Researcher: The target is a DUF2141 domain-containing protein from Sphingomonadales, possibly just one domain of it, and the design is a 94-residue minibinder.

Target sequence: MTITIAGLRNDKGVVQYCAAPRGSAFPDCEGTGVISGSVPISGQSATITLPRLANGEWAIAVFHDRNANGELDTFAGIPREGYGFSRNPGFRPRAPRFDEAVIELAGNANIDIRMRYLF

Starting binder: DSFDEALVLRMIRRLFFKYRRRIERLIRLAPEYARDLEETLMRAQRELFRRVGRAESREEARKAFREMREAMDAFLNETEEDIRAELERRRRRQ

Here is the predicted structure of the unmutated complex.
């Protein structure tokens, strides 16, 4: 799986990512089978390569970690940094459900994620 | 640096009364978001109270209020845009 991240505001810090299988606590990105990590930013984009994901259903979450501390800066669960999800769901005043971000992986896949910044 | 707990509590209640009124208007437009909006308001109030209670200076308390207002304003502005766009899409189908 190759994930292309677009719409980053700047190249400070890194992009943190989470690939969560069905049955996980998405978007909490915890539990068995969750794959997480970070990638550098080049210009206003980043690329994530996950060559060994099992076939099946996955949801992808990313955030722009400007200070590279590994945590999404929030207030009361409201993101204060850029974030994005697979399938680019529209904004809702809640976290996306797994089914709103789910992709079906069968072999190789190319996923485009567009970053959102609330402010 | 001293904090009058009663004054701080009144400031928090006053600020969140304004957000509650805005959220009530948004719920009338999109009742399906009532629980999510009310939970966000409650979390924001609790987190602001916690951060101000842990503040070691007046500046830290002011920062917590500023960050809460920035986050809530951005969240509610984006929510309102989403609601109005959905209402416009529904009218176009008629």
């Amino acid at each position: 799986m190759t994930i292309t991240i677009a719409g980053l505001r700047n190249d400070k810090g890194v992009v943190q990512y989470c690939a969560a299988p069905r049955g996980s606590a998405f978007p909490d990105c915890e539990g068995t089978g969750v794959i997480s990590g970070s990638v550098p930013i080049s210009g206003q984009s980043a690329t994530i390569t996950l060559p060994r994901l099992a076939n099946g259903e996955w949801a992808i979450a990313v955030f722009h970690d400007r200070n590279a501390n590994g945590e999404l800066d929030t207030f009361a669960g409201i993101p204060r940094e850029g974030y994005g999800f697979s399938r680019n769901p529209g904004f809702r005043p809640r976290a996306p459900r797994f089914d709103e971000a789910v992709i079906e992986l069968a072999g190789n896949a190319n996923i485009d994620i567009r970053m959102r910044y609330l402010f | 640096d001293s904090f009058d707990e009663a004054l701080v509590l009144r400031m928090i209640r006053r600020l969140f009364f304004k957000y509650r009124r805005r959220i009530e208007r948004l719920i009338r437009l999109a009742p399906e978001y009532a629980r999510d909006l009310e939970e966000t308001l409650m979390r924001a109030q609790r987190e602001l109270f916690r951060r101000v209670g842990r503040a070691e200076s007046r500046e830290e308390a002011r920062k917590a209020f500023r960050e809460m207002r920035e986050a809530m304003d951005a969240f509610l502005n984006e929510t309102e845009e989403d609601i109005r766009a959905e209402l416009e899409r529904r009218r176009r189908r008629q």

Where is the site?

Modeller: It lies on target loops: T74 to I78 with R80, F91 to R94, and R116, L118 and F119. Hydrophobic side chains sit among arginines, facing the binder's second and third helices. Every structure here, and every gain, loss or unchanged result, is a computational estimate rather than a measurement.

Researcher: Each round mutates the parent sequence, meaning the best binder so far. Briefly, E to L at position 67 and binding?

Modeller: Improves it, by prediction. In the third helix, E67 forms a salt bridge with target R80. Leucine gives that up but still lies against R80 and also reaches target F75, so the added nonpolar contact may outweigh the charge pair. Elsewhere, binder Y33 picks up target R92, while binder R51 loses a hydrogen bond to target T74's backbone. L67 joins the parent sequence.

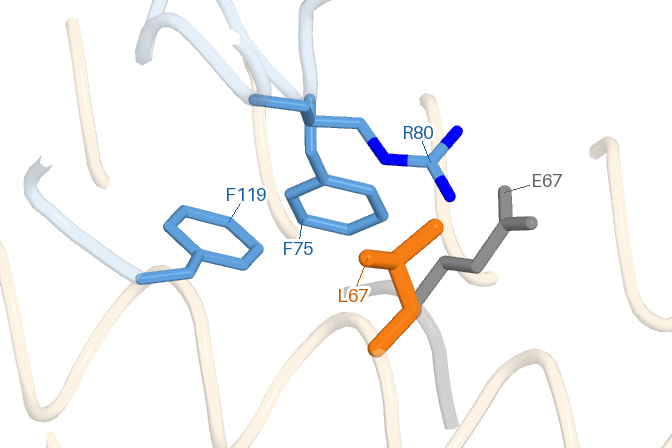
E to L at position 67 beside target F75, R80 and F119, with the old side chain gray, the new one orange and target residues blue. These views use one predicted model apiece and draw its polar contacts as dashes; some don't hold up in repeat predictions, and the text doesn't count them.

Researcher: What does D to G at position 36, with K to E at position 63, do to affinity?

Modeller: Reduces it sharply in the prediction, with no reliable bound arrangement. In the parent, second-helix D36 rests against target R94, while K63 has no consistent partner. Glycine removes that side chain and may loosen the helix, but this round cannot separate the mutations.

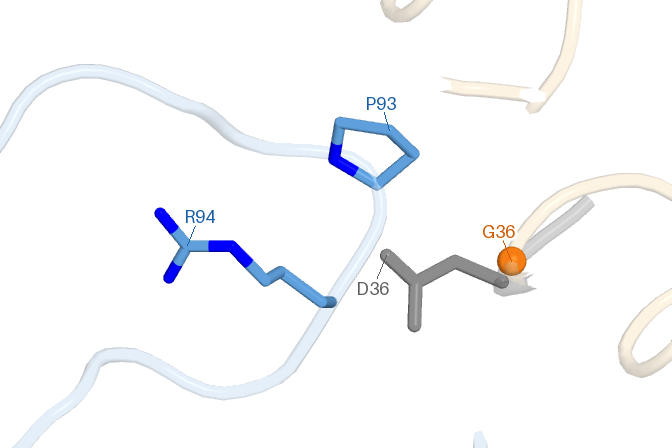
D to G at position 36, overlaid on the parent's pose, near target P93 and R94.

Researcher: With M to V at position 68 and E to M at position 70, does the binder hold on as well as before?

Modeller: No, it is predicted to hold less well. These third-helix positions still touch target F75 and F119, respectively. Elsewhere, binder Y33 and D82 lose polar links to target R92, and binder E47 loses its hydrogen bond to target A76's backbone. That suggests a shifted fit, which either mutation could cause.

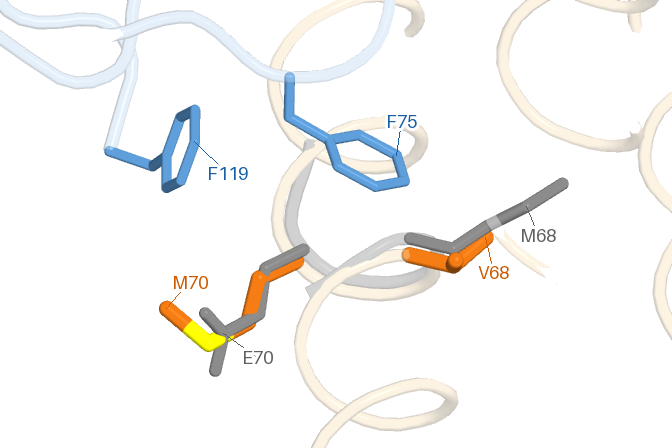
M to V at position 68 and E to M at position 70, with target F75 and F119.

Researcher: E to Y at position 47 plus L to H at position 67, and binding?

Modeller: Impairs it severely in the model, which cannot place the binder with confidence. The parent's E47, in the second helix, touches target F75 and bonds to A76's backbone, while L67 covers target F75 and R80. A bulky ring replacing glutamate or a polar one replacing leucine could each disturb this patch.

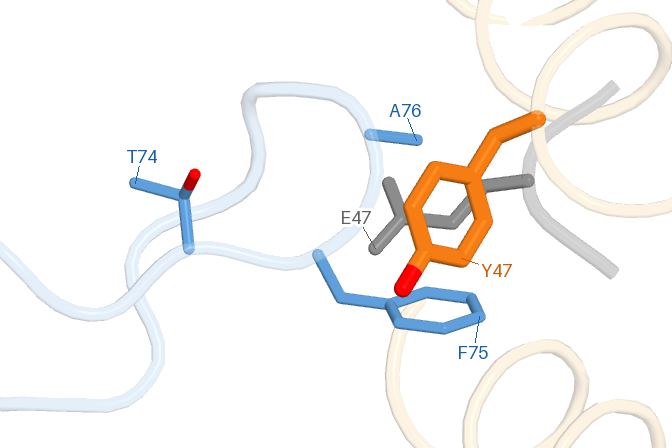
E to Y at position 47, near target T74, F75 and A76.

Researcher: What does Y to L at position 33 do to affinity?

Modeller: Lowers the predicted affinity. From a binder loop, Y33 lies against target R92 and P93 and hydrogen-bonds to R92. Leucine keeps only P93, and binder D82 also loses its salt bridge to R92. Binder D36 gains one with target R94, but that apparently cannot replace tyrosine's reach and polar tip.

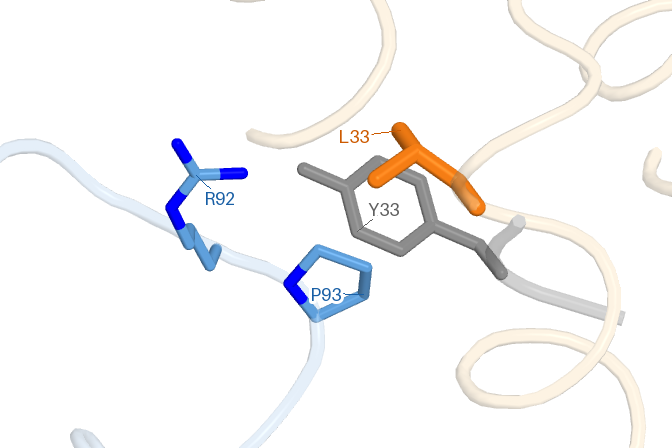
Y to L at position 33, with target R92 and P93.

Researcher: Does the variant with A to P at position 44 hold on as well?

Modeller: No, its predicted hold is far weaker, with no dependable pose. A44 only grazes target F75 and A76, but it sits between binder R43 and E47, which both bond to A76's backbone. Proline probably distorts the helix that positions them.

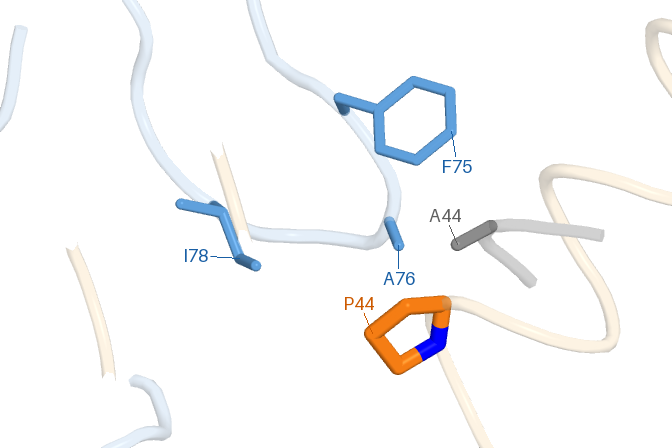
A to P at position 44, near target F75, A76 and I78.

Researcher: F to M at position 75 plus E to M at position 78, and binding?

Modeller: Predicted binding falls steeply, and the binder's placement becomes uncertain. The binder's own F75, in the third helix, nestles against target I78, F91 and P93. Binder E78 touches target F91 and L118 and pairs with R116. Methionine offers neither a ring nor a charge, and either loss could matter.

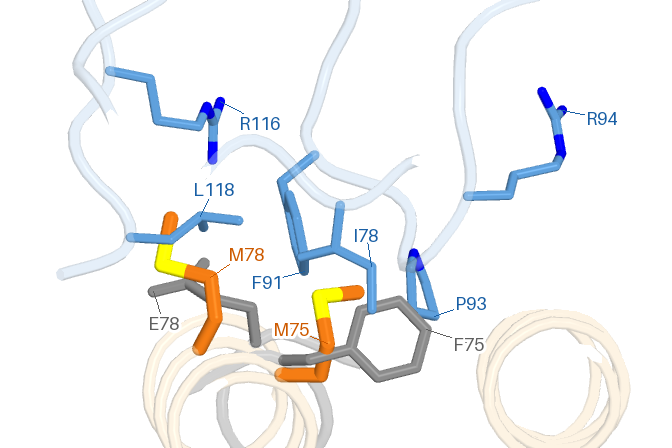
F to M at position 75 and E to M at position 78, with target I78, F91, P93, R94, R116 and L118.

Researcher: What does E to V at position 47 do to affinity?

Modeller: Reduces it greatly, by prediction. Valine touches target F75 and A76 but cannot make glutamate's hydrogen bond to the A76 backbone. Binder D82's salt bridge to target R92 also goes. Nonpolar contact alone seems insufficient here, and valine is also a poorer helix former.

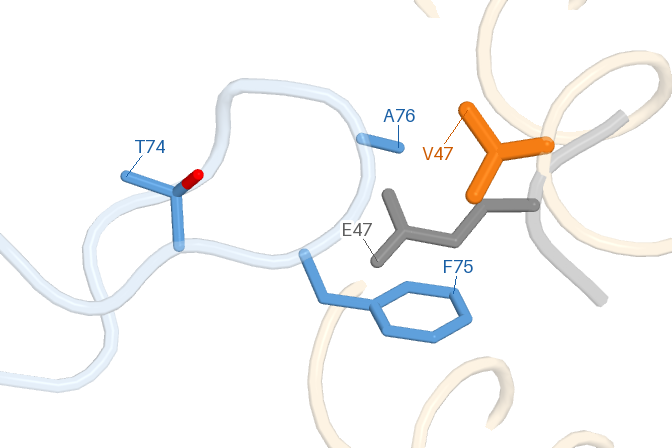
E to V at position 47, beside target T74, F75 and A76.

Researcher: With M to R at position 68, does the binder hold on as well?

Modeller: No, the modelled hold is much weaker, and no trustworthy complex emerges. M68 lies against target F75. Arginine would bring a positive charge to that hydrophobic ring, near target R80, which plausibly explains the loss.

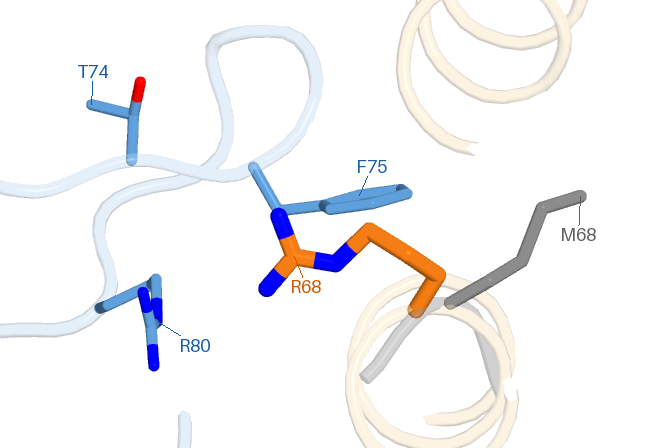
M to R at position 68, overlaid on the parent's pose, near target T74, F75 and R80.

Researcher: A to S at position 71, and binding?

Modeller: Improves it in the prediction. In the third helix, A71 touches target F75, I78 and F119. Serine keeps only F75 of these but adds a hydrogen bond to target R80. Binder E70 gains a salt bridge to R80, and binder R51 no longer crowds that like charge, although binder D82's bridge to target R92 is lost. Better polar partners for R80 likely account for the gain. S71 is carried forward.

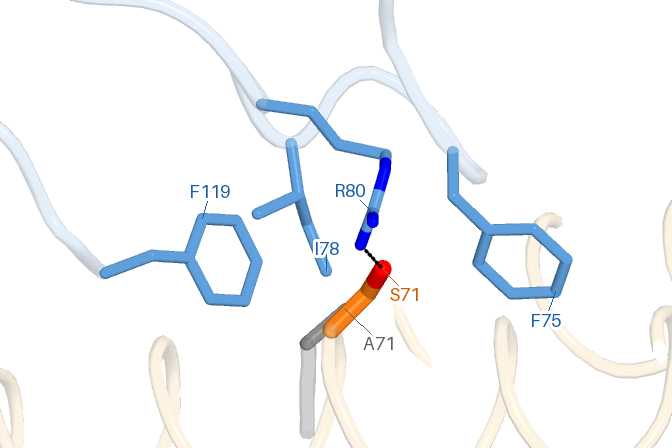
A to S at position 71, with target F75, I78, R80 and F119.

Researcher: What does E to W at position 47 do to affinity?

Modeller: Cuts the predicted affinity drastically, leaving no credible pose. Glutamate's fit against target F75 and A76 is now unmatched by valine, tryptophan or, in a paired mutation, tyrosine. All lack the carboxylate, so its bond to the target backbone looks more important than size.

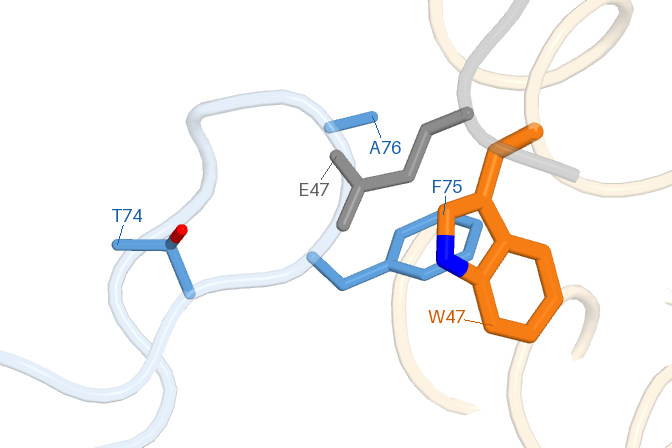
E to W at position 47, near target T74, F75 and A76.

Researcher: Does the variant with E to R at position 56 hold on as well?

Modeller: Yes, about as well, by prediction. Neither side chain makes lasting target contact from this binder loop, which probably explains why reversing the charge matters little. The parent keeps E56.

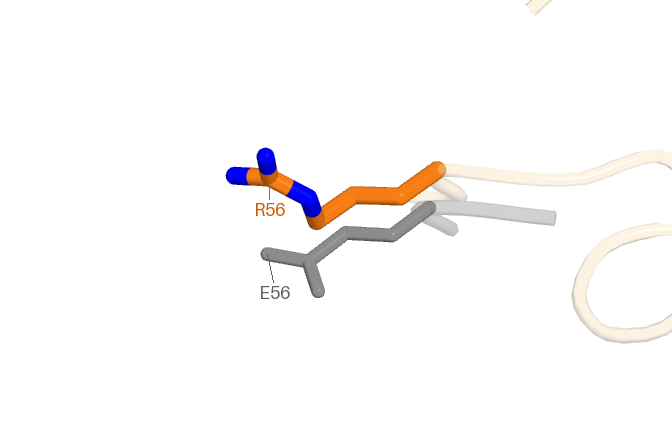
E to R at position 56, with no target residue close enough to draw.

Researcher: D to G at position 36 alone, and binding?

Modeller: Impairs it heavily in the model, with no convincing pose. So glycine can do this without the mutation at position 63. The cause could be lost contact with target R94, a more flexible second helix, or both.

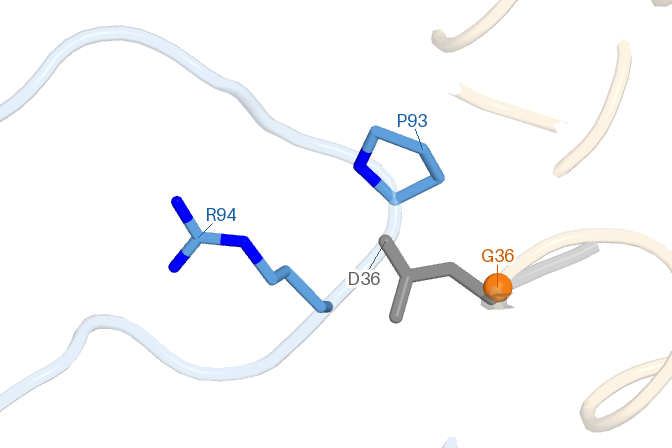
D to G at position 36, superimposed on the parent's pose, with target P93 and R94.

Researcher: What does R to H at position 43, with E to L at position 78, do to affinity?

Modeller: Reduces it greatly, as computed. Histidine still touches target A76 but loses arginine's hydrogen bond to its backbone. Leucine still touches target F91 and L118 but loses glutamate's salt bridge to R116. Since the packing survives, the polar links probably matter, though their shares are unknown.

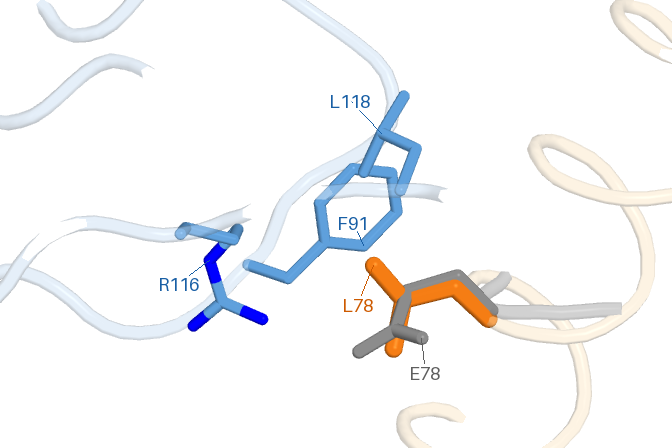
E to L at position 78, with target F91, R116 and L118.

Researcher: With R to P at position 51 and E to G at position 70, does the binder hold on as well?

Modeller: No, it is expected to hold far less well. Proline drops R51's contact with target F75. Glycine gives up E70's salt bridge to target R80 and merely brushes F119. Both residues also tend to destabilize helices, so neither can be singled out.

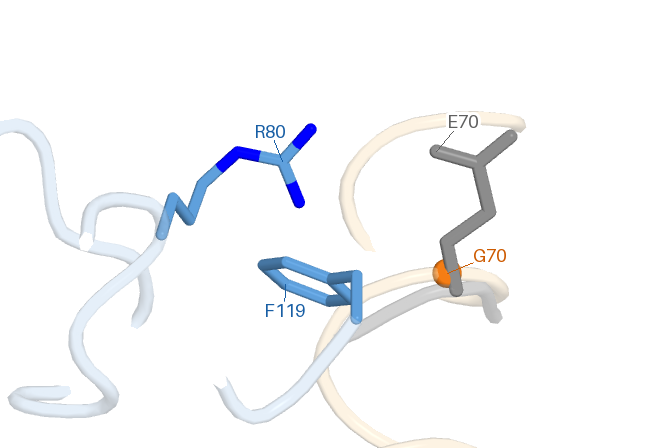
E to G at position 70, near target R80 and F119.

Researcher: R to K at position 51 plus D to S at position 82, and binding?

Modeller: Improves it, according to the prediction. In the second helix, lysine preserves arginine's contact with target F75. In the third, D82 simply rests against target F91, whereas serine hydrogen-bonds to its backbone. That bond is a plausible contributor, but neither mutation is tested alone. Both enter the parent sequence.

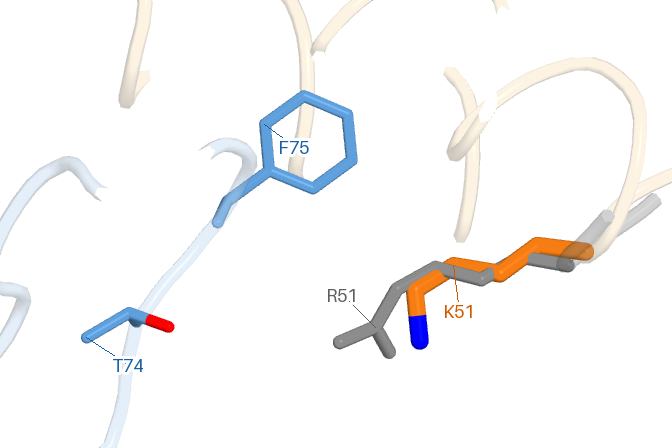
R to K at position 51, beside target T74 and F75.

Researcher: What does A to K at position 44, with F to Q at position 75, do to affinity?

Modeller: Lowers it sharply in the model, and the pose becomes unreliable. Lysine may crowd target F75 and A76, which alanine just skims. Glutamine puts a polar group where the binder's ring meets target I78, F91 and P93. Either could be responsible.

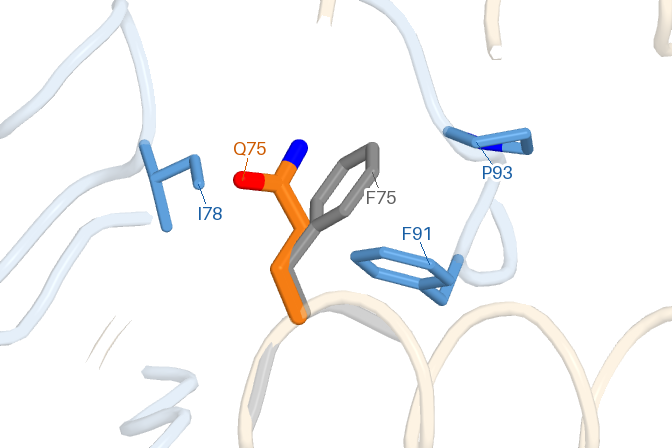
F to Q at position 75, overlaid on the parent's pose, with target I78, F91 and P93.

Researcher: On this parent, does the variant with D to G at position 36 hold on as well?

Modeller: No, its predicted hold is again far weaker, with no settled placement. Aspartate still meets target R94 in this parent, and the mutations adopted elsewhere apparently cannot compensate for removing it.

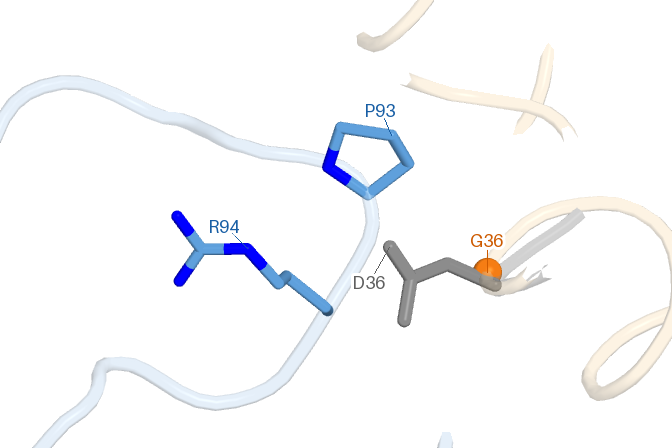
D to G at position 36, laid over the parent's pose, beside target P93 and R94.

Researcher: R to A at position 84, and binding?

Modeller: Essentially no predicted effect. Neither residue engages the target consistently from this third-helix position, so there seems little to lose. R84 stays.

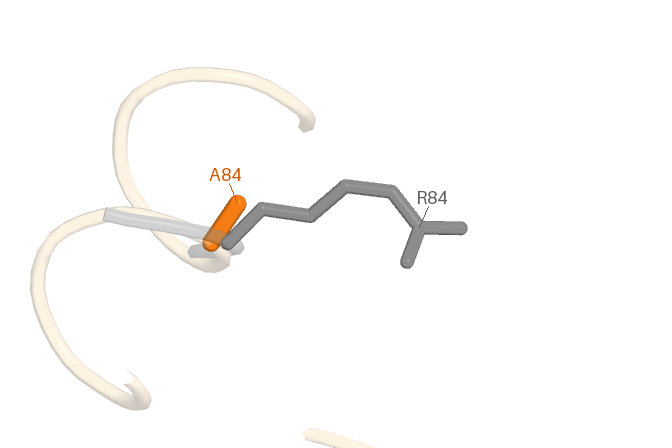
R to A at position 84, with no target residue near enough to show.

Researcher: Which design is best overall?

Modeller: The one carrying K51, L67, S71 and S82. Its predicted binding is far better than the starting binder's, and its interface is modelled with confidence.

Final binder: DSFDEALVLRMIRRLFFKYRRRIERLIRLAPEYARDLEETLMRAQRELFRKVGRAESREEARKAFRLMRESMDAFLNETEESIRAELERRRRRQ

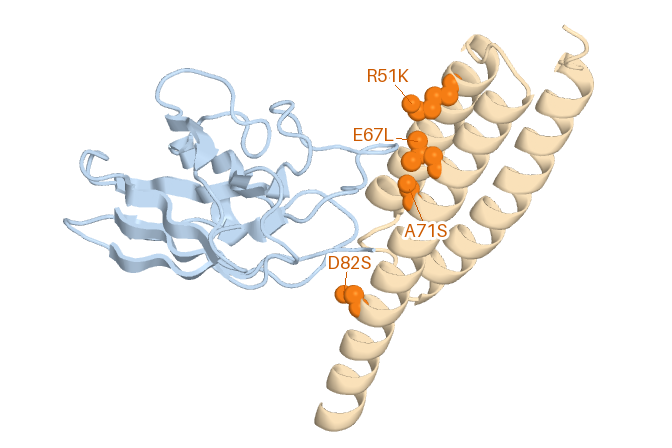
The final complex, with the target pale blue, the binder pale orange and side chains differing from the start as orange spheres.

Researcher: What does this target want from a binder?

Modeller: The predictions favor hydrophobic packing supported by well-placed polar bonds. Binder L67 and M68 cover target F75, with K51 alongside. Binder F75 supplies a ring against target I78, F91 and P93, with L37, T40, A74 and T79 filling in nearby, and Y33 spans target R92 and P93.

For polar partners, they favor binder R43 and E47 at the backbone of target A76, and S82 at that of F91. Binder E70 and the small hydroxyl of S71 meet target R80, E78 pairs with target R116, and D36 rests against target R94. The evidence for positions 43, 51, 70, 75, 78 and 82 comes from paired mutations, so their individual preferences are less certain.

They disfavor glycine at binder position 36, proline at 44, leucine at 33, arginine at 68, and hydrophobic or aromatic replacements for E47. Positions 56 and 84, off the interface, tolerate the mutations tried without any clear predicted gain.